# Fitting a nanobody to cytochrome c oxidase assembly factor 4

A lone tryptophan marks one side of the binding site on the cytochrome c oxidase assembly factor 4 homolog from butterflies (Papilionoidea). From its broad ring, the site runs across a helical surface to an acidic loop.

Target sequence: MTIKPREKVETDDDPVESMLKKAGCLDLHYKVQECINTTKDWRKCQTEVNNFKDCITKHKQEMTQLKS

Starting nanobody (VHH): EVQLLESGGGLVQAGDSLRLSCAASGRTDSIKYMGWFRQAPGKEREFVAAIVDPIDFMYYADSVKGRFTISRDNAKNTVYLQMNSLKPEDTAIYYCAADVEFDIIGLLRESGYDYWGQGTQVTVSS

In silico complex, binder last:
């Protein structure tokens, strides 16, 4: 068993993390993680998933280096 | 556990198109995101594209933007990579990868993916 936190992301330069911070969606990403870790099924986490998805959709500009 | 099987690779001419497929099996309902990586001879494996299942979010490497499209058929647990306007520089072994943790901060990194296919060769001649 391993802890899968940020051991594989050792810098603050991660492009996805930076985009989530800039859009103000990083906390919502963590809330989805917490719900999935508790329920073991993301389908039981609809509120958290929808909140995160809505945040990303609303802040499309900050995410546009993915598609612009 | 999750098993991934790529298909659709081959030898094509510059300017041609190919569609790669990655069929997932096993505990496919646990997959949170899938991606494509490629490794050219003598180079490190590099990120190509990824799709994040719960939020239908796609991300592309700059070198393939506008030419490659990632998509998912949830009914068949299959992810596709449509590769258009292929160049000799796209020659590589293409690997499908998947992860079961919802942690998309690792989306662009090999270390963000626990499950890997064996790869499919794409060769683009000039």
């Amino acid at each position: 068993m391993t802890i899968k936190p940020r051991e594989k992301v050792e810098t603050d330069d991660d492009p996805v993390e930076s985009m989530l911070k800039k859009a103000g969606c990083l906390d919502l990403h963590y809330k989805v993680q917490e719900c999935i870790n508790t329920t073991k099924d993301w389908r039981k986490c609809q509120t958290e998933v929808n909140n995160f998805k809505d945040c990303i959709t609303k802040h499309k500009q900050e995410m546009t280096q993915l598609k612009s | 556990e999750v098993q991934l099987l790529e298909s659709g690779g081959g030898l094509v001419q510059a300017g041609d198109s190919l569609r790669l497929s990655c069929a997932a099996s096993g505990r496919t309902d646990s997959i949170k995101y899938m991606g494509w990586f490629r490794q050219a001879p003598g180079k490190e494996r590099e990120f190509v594209a990824a799709i994040v299942d719960p939020i239908d979010f796609m991300y592309y490497a700059d070198s393939v933007k506008g030419r490659f499209t990632i998509s998912r058929d949830n009914a068949k647990n299959t992810v596709y990579l449509q590769m258009n306007s292929l160049k000799p520089e796209d020659t590589a072994i293409y690997y499908c990868a998947a992860d079961v943790e919802f942690d998309i901060i690792g989306l662009l990194r090999e270390s963000g993916y626990d499950y890997w296919g064996q790869g499919t060769q794409v060769t683009v001649s000039s």

All structures and binding changes here come from a computational model, with nothing measured. Numbering is sequential along each chain, without an antibody scheme.

At the start, binder K32 in CDR1 and P54 in CDR2 rest against the target's tryptophan, W42. Binder I55, F57 and Y59 extend the CDR2 surface. In CDR3, F102 and I104 both meet target H29 and F52, while R109 pairs with target D14. Each design mutates the baseline, the best binder so far, and numbered positions always refer to the binder.

## The nonpolar contacts of CDR2 and CDR3

Scoring Y to N at position 59 with L to T at position 107 suggests poorer binding. In the baseline, Y59 lies against target V16 and M19, and L107 in CDR3 grazes V16. Smaller polar side chains probably cover this greasy patch less well, but the design has no reliable placement to confirm it.

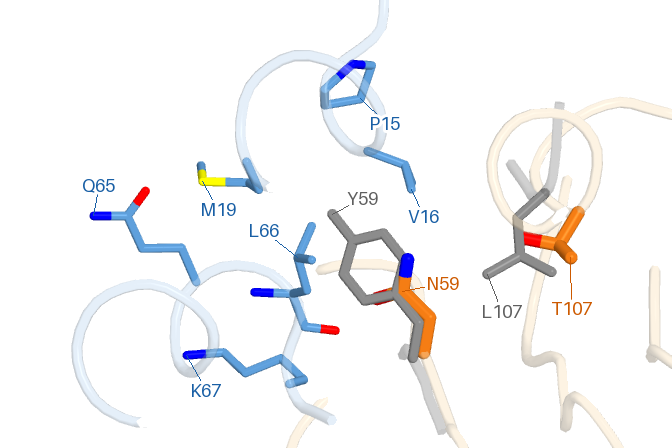
Y to N at position 59 and L to T at position 107 near target P15, V16 and M19, with old side chains gray, new ones orange and target residues blue. In every panel, a dashed line is a polar contact in that particular model; the text goes by what most predictions agree on, which may be fewer bonds.

With I to V at position 55 and F to N at position 102, the binder is expected to bind far less tightly. Binder I55 meets target F52 and K53, while F102 sits among target H29, V32, I36 and F52. The new geometry is uncertain, though replacing a ring with a small amide seems the harsher mutation.

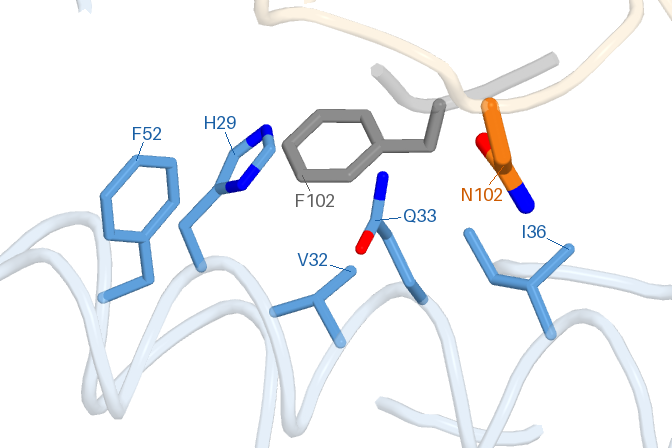
F to N at position 102, overlaid on the baseline pose, near target H29, V32, I36 and F52.

The next change is F to L at position 102 with I to Y at position 104, and the predicted hold is much looser. Baseline I104 fits among target V16, L20, H29 and F52. Tyrosine may crowd that space while leucine underfills the neighboring one, but no dependable complex emerges. The starting sequence remains the baseline.

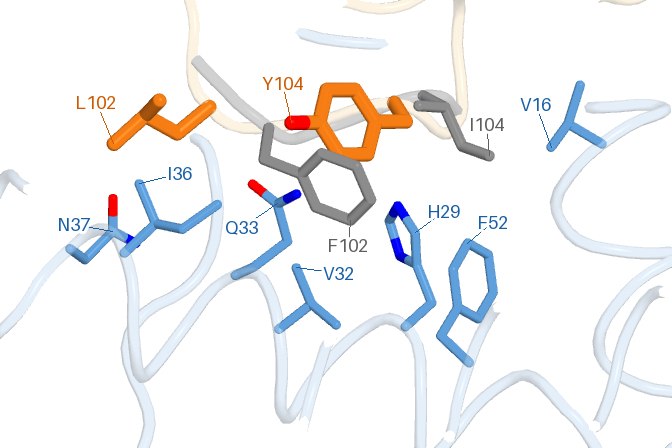
F to L at position 102 and I to Y at position 104 near target V16, H29, I36 and F52.

## Around W42, F52 and the acidic edge

The design with P to K at position 54, I to T at position 105 and G to V at position 112 is predicted to gain affinity. K54 keeps proline's contact with target W42. In CDR3, T105 retains target E17 but gives up D14 and H29, and the V112 backbone gains a hydrogen bond to target R6. Elsewhere, binder F57, Y59 and K65 pick up target V16, P15 and Q65, respectively. Threonine may suit the acidic surroundings, though no mutation can be credited alone. All three enter the baseline.

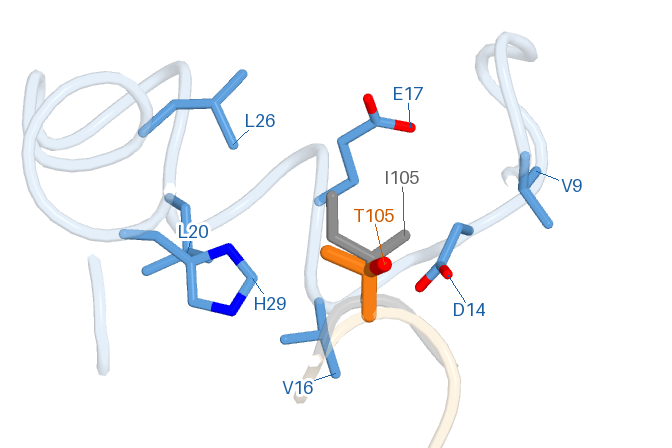
I to T at position 105 near target D14, E17 and H29.

Scoring K to V at position 54 with I to W at position 55 suggests much poorer binding. Baseline K54 leans on target W42, and I55 nestles against target F52, K53 and I56. Tryptophan may be too bulky there, although the model cannot place this design with confidence.

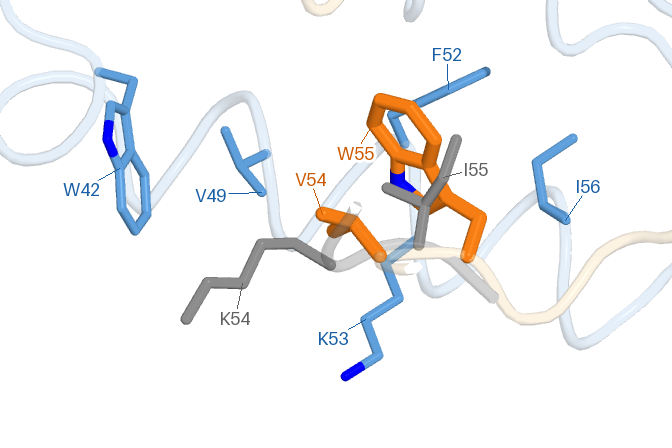
K to V at position 54 and I to W at position 55 near target W42, F52 and K53.

With K to Q at position 54 and T to Y at position 105, binding is expected to be far weaker. The replaced residues touch target W42 and E17, respectively. Without a trustworthy new structure, the contacts leave this loss unexplained.

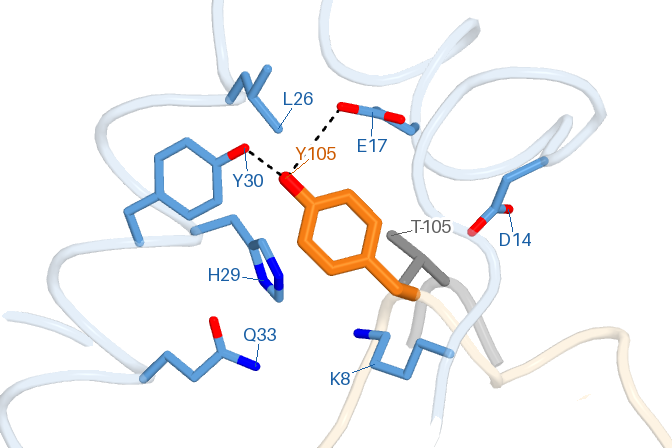
T to Y at position 105 near target E17, L26 and H29.

Changing G to R at position 106 and L to V at position 108 tightens the predicted hold. These CDR3 residues behave much as before: R106 only brushes target D14, and V108 stays against target P15. Binder F57 loses target M19. A positive charge near the acidic loop may help, but no new salt bridge shows it. Both mutations are carried forward.

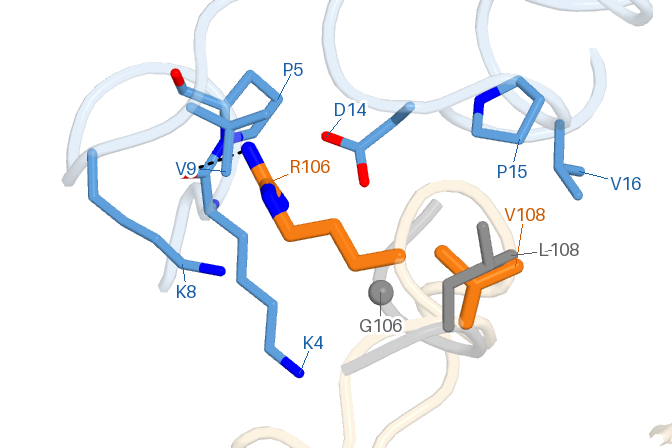
G to R at position 106 and L to V at position 108 near target D14, P15 and V16.

The design with F to Y at position 102 and R to N at position 106 is predicted to lose affinity. Y102 keeps the backbone hydrogen bond to target Q33 and adds packing there, but leaves target F52. N106 merely skims target V9 and D14. The hydroxyl may displace the ring from its nonpolar seat, and the lost charge may also matter.

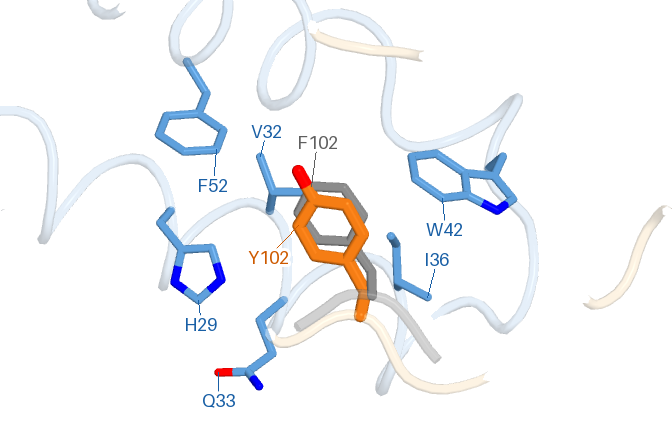
F to Y at position 102 near target Q33, I36 and F52.

Scoring I to D at position 55 with R to I at position 106 points to much poorer binding. No convincing bound arrangement is found. Aspartate would put a charge where isoleucine covers target F52 and I56, probably a cost that nearby K53 cannot repay. The binder also loses its arginine near target D14.

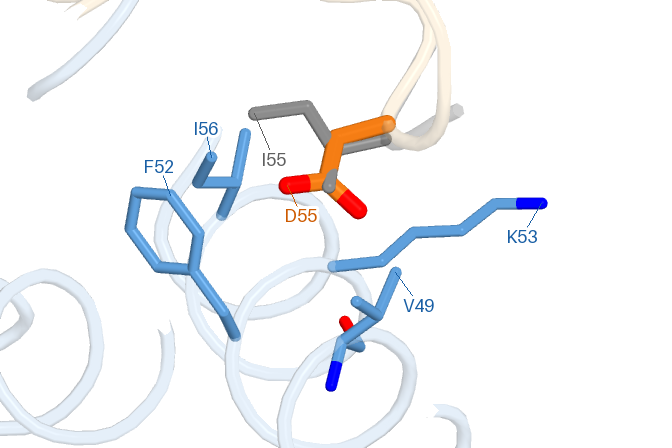
I to D at position 55, overlaid on the baseline pose, near target F52, K53 and I56.

## The target surface from D14 to M19

With Y to E at position 59, L to V at position 107 and R to K at position 109, the binder is expected to bind far less tightly. E59 keeps target V16 but loses P15 and M19, and V107 scarcely reaches V16, against which leucine packs. K109 meets target V9 and forms no salt bridge with D14, so preserving a charge need not preserve its pairing. A new backbone hydrogen bond between binder D56 and target K60 apparently cannot compensate.

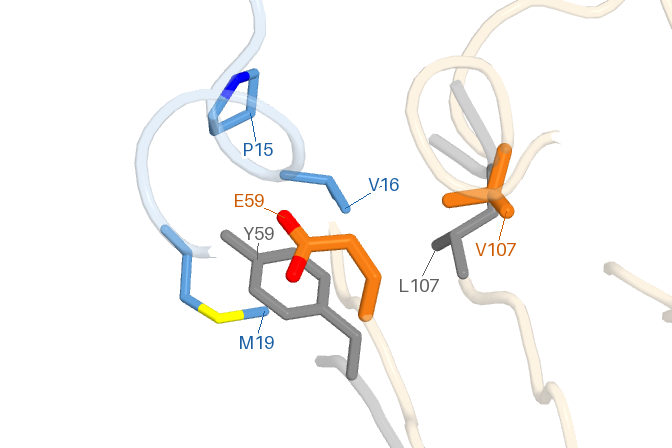
Y to E at position 59 and L to V at position 107 near target P15, V16 and M19.

Changing I to V at position 55 and T to V at position 105 leaves the computed hold about the same. V55 preserves contact with target F52, K53 and I56, while V105 adds target H29 to E17. The baseline stands. Tolerance of V55 here suggests that asparagine at position 102 drives the loss in their earlier pairing.

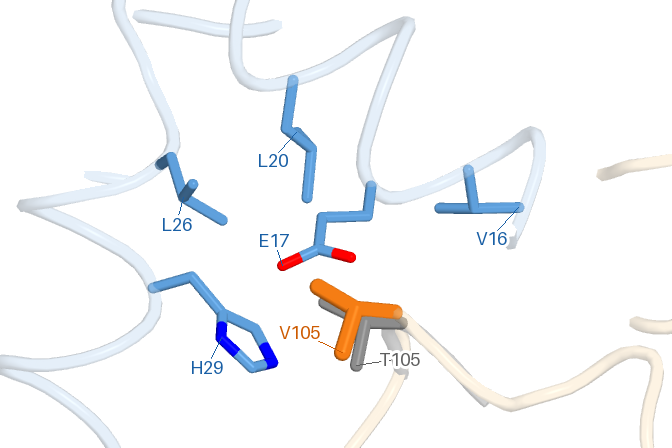
T to V at position 105 near target E17 and H29.

The design with L to I at position 107 and R to F at position 109 is predicted to lose much of its affinity. I107 still meets target V16, but F109 lies against target D14 with no charge to offer, and binder Y59 loses target P15. The missing salt bridge is a likely cause, since both replacements of R109 remove it, though neither is tested alone.

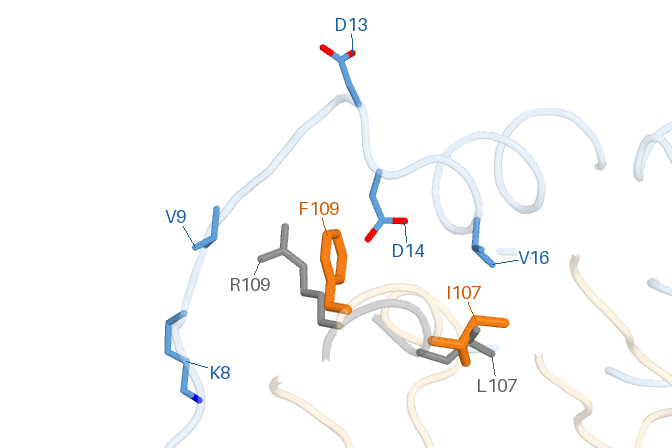
L to I at position 107 and R to F at position 109 near target D14 and V16.

Scoring T to R at position 105 with R to W at position 106 suggests essentially unchanged binding. R105 forms a salt bridge with target E17 and reaches L26 and H29, W106 rests on target D14, and binder D103 gains a hydrogen bond to target Q33. The cost of ordering and desolvating large side chains may cancel these additions. Neither mutation is kept.

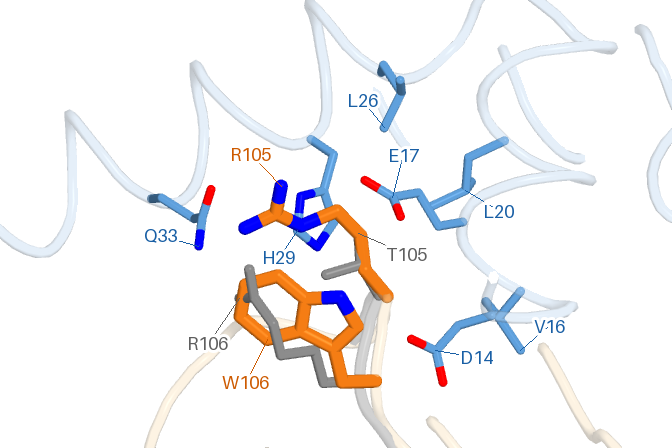
T to R at position 105 and R to W at position 106 near target D14, E17, L26 and H29.

## CDR1 and the aromatic contacts

With K to E at position 32, E to P at position 101 and V to R at position 112, binding is expected to be far weaker. Baseline K32 lies against target W42, whereas E32 only grazes it and I36. Glutamate offers less hydrocarbon than lysine, which may matter here. Positions 101 and 112 have no persistent target contact before or after, but proline could distort CDR3.

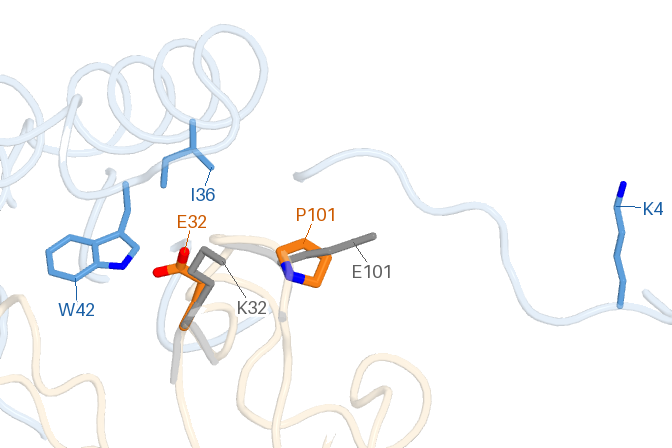
K to E at position 32 and E to P at position 101 near target I36 and W42.

Changing F to W at position 57, D to S at position 103 and T to E at position 105 greatly loosens the predicted hold. W57 keeps target V16 and trades M63 for M19 and I56, while S103 remains peripheral. E105 gains hydrogen bonds to target H29 and Q33 but sits against the like charge of E17, and binder I104 loses target L20. Repulsion and disturbed packing may outweigh the new bonds.

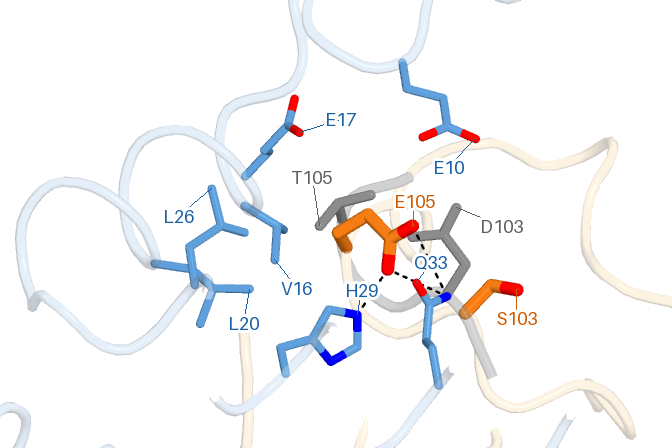
D to S at position 103 and T to E at position 105 near target E17, H29 and Q33.

The design with K to L at position 32 and D to A at position 99 is predicted to gain affinity. L32 covers target I36 as well as W42, and binder F57 and F102 add packing against target M19 and Q33, respectively. Leucine plausibly suits this nonpolar patch. Position 99 in CDR3 makes no lasting target contact with either side chain, but could act through loop shape. Both mutations join the baseline.

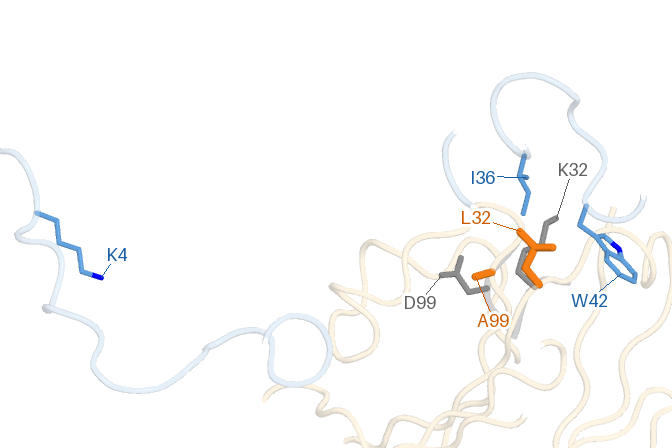
K to L at position 32 and D to A at position 99 with target I36 and W42.

Scoring Y to V at position 59 with F to V at position 102 suggests much poorer binding. V59 retains only target V16, and V102 loses target H29, V32 and F52. Binder L32 also leaves target I36, and framework contacts with target Q65 disappear. Valine appears too short to stand in for these rings.

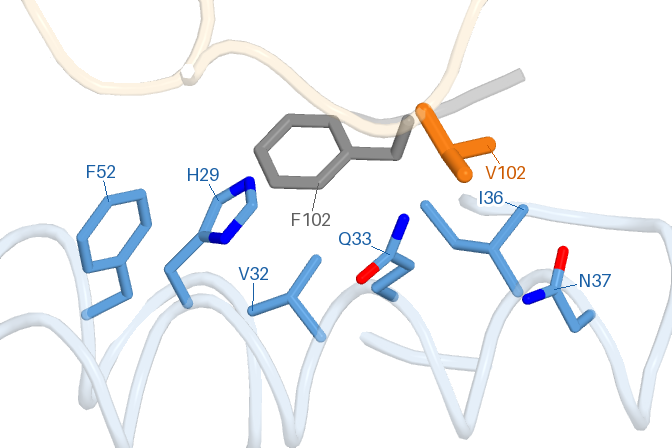
F to V at position 102 near target H29, V32, I36 and F52.

## The whole interface

The best design carries L32, K54, A99, T105, R106, V108 and V112. It is predicted to bind far better than the starting nanobody, through a confidently modelled interface.

Final sequence: EVQLLESGGGLVQAGDSLRLSCAASGRTDSILYMGWFRQAPGKEREFVAAIVDKIDFMYYADSVKGRFTISRDNAKNTVYLQMNSLKPEDTAIYYCAAAVEFDITRLVRESVYDYWGQGTQVTVSS

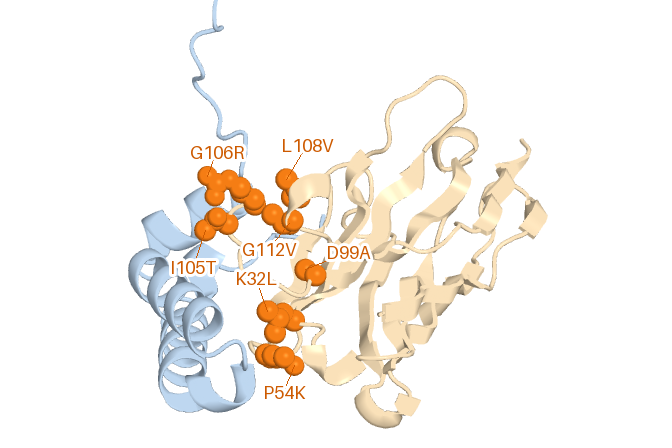
The final complex, with the target pale blue, the binder pale orange and mutated side chains as orange spheres.

The predictions favor a closely fitted nonpolar center: binder F102 and I104 against target H29 and F52, a branched aliphatic residue at position 55 beside target F52, and binder F57 and Y59 over target V16 and M19. At one edge they favor leucine at position 32 against target I36 and W42, close to a salt bridge between binder D29 and target R43. At the other they favor binder R109 paired with target D14. Positions 105 and 106 accept more variety.

Because mutations come in groups, individual preferences remain inferences. The predictions argue against shrinking the rings at positions 59 and 102, adding polarity or bulk to the nonpolar center, replacing R109, or placing a negative charge against target E17 or W42.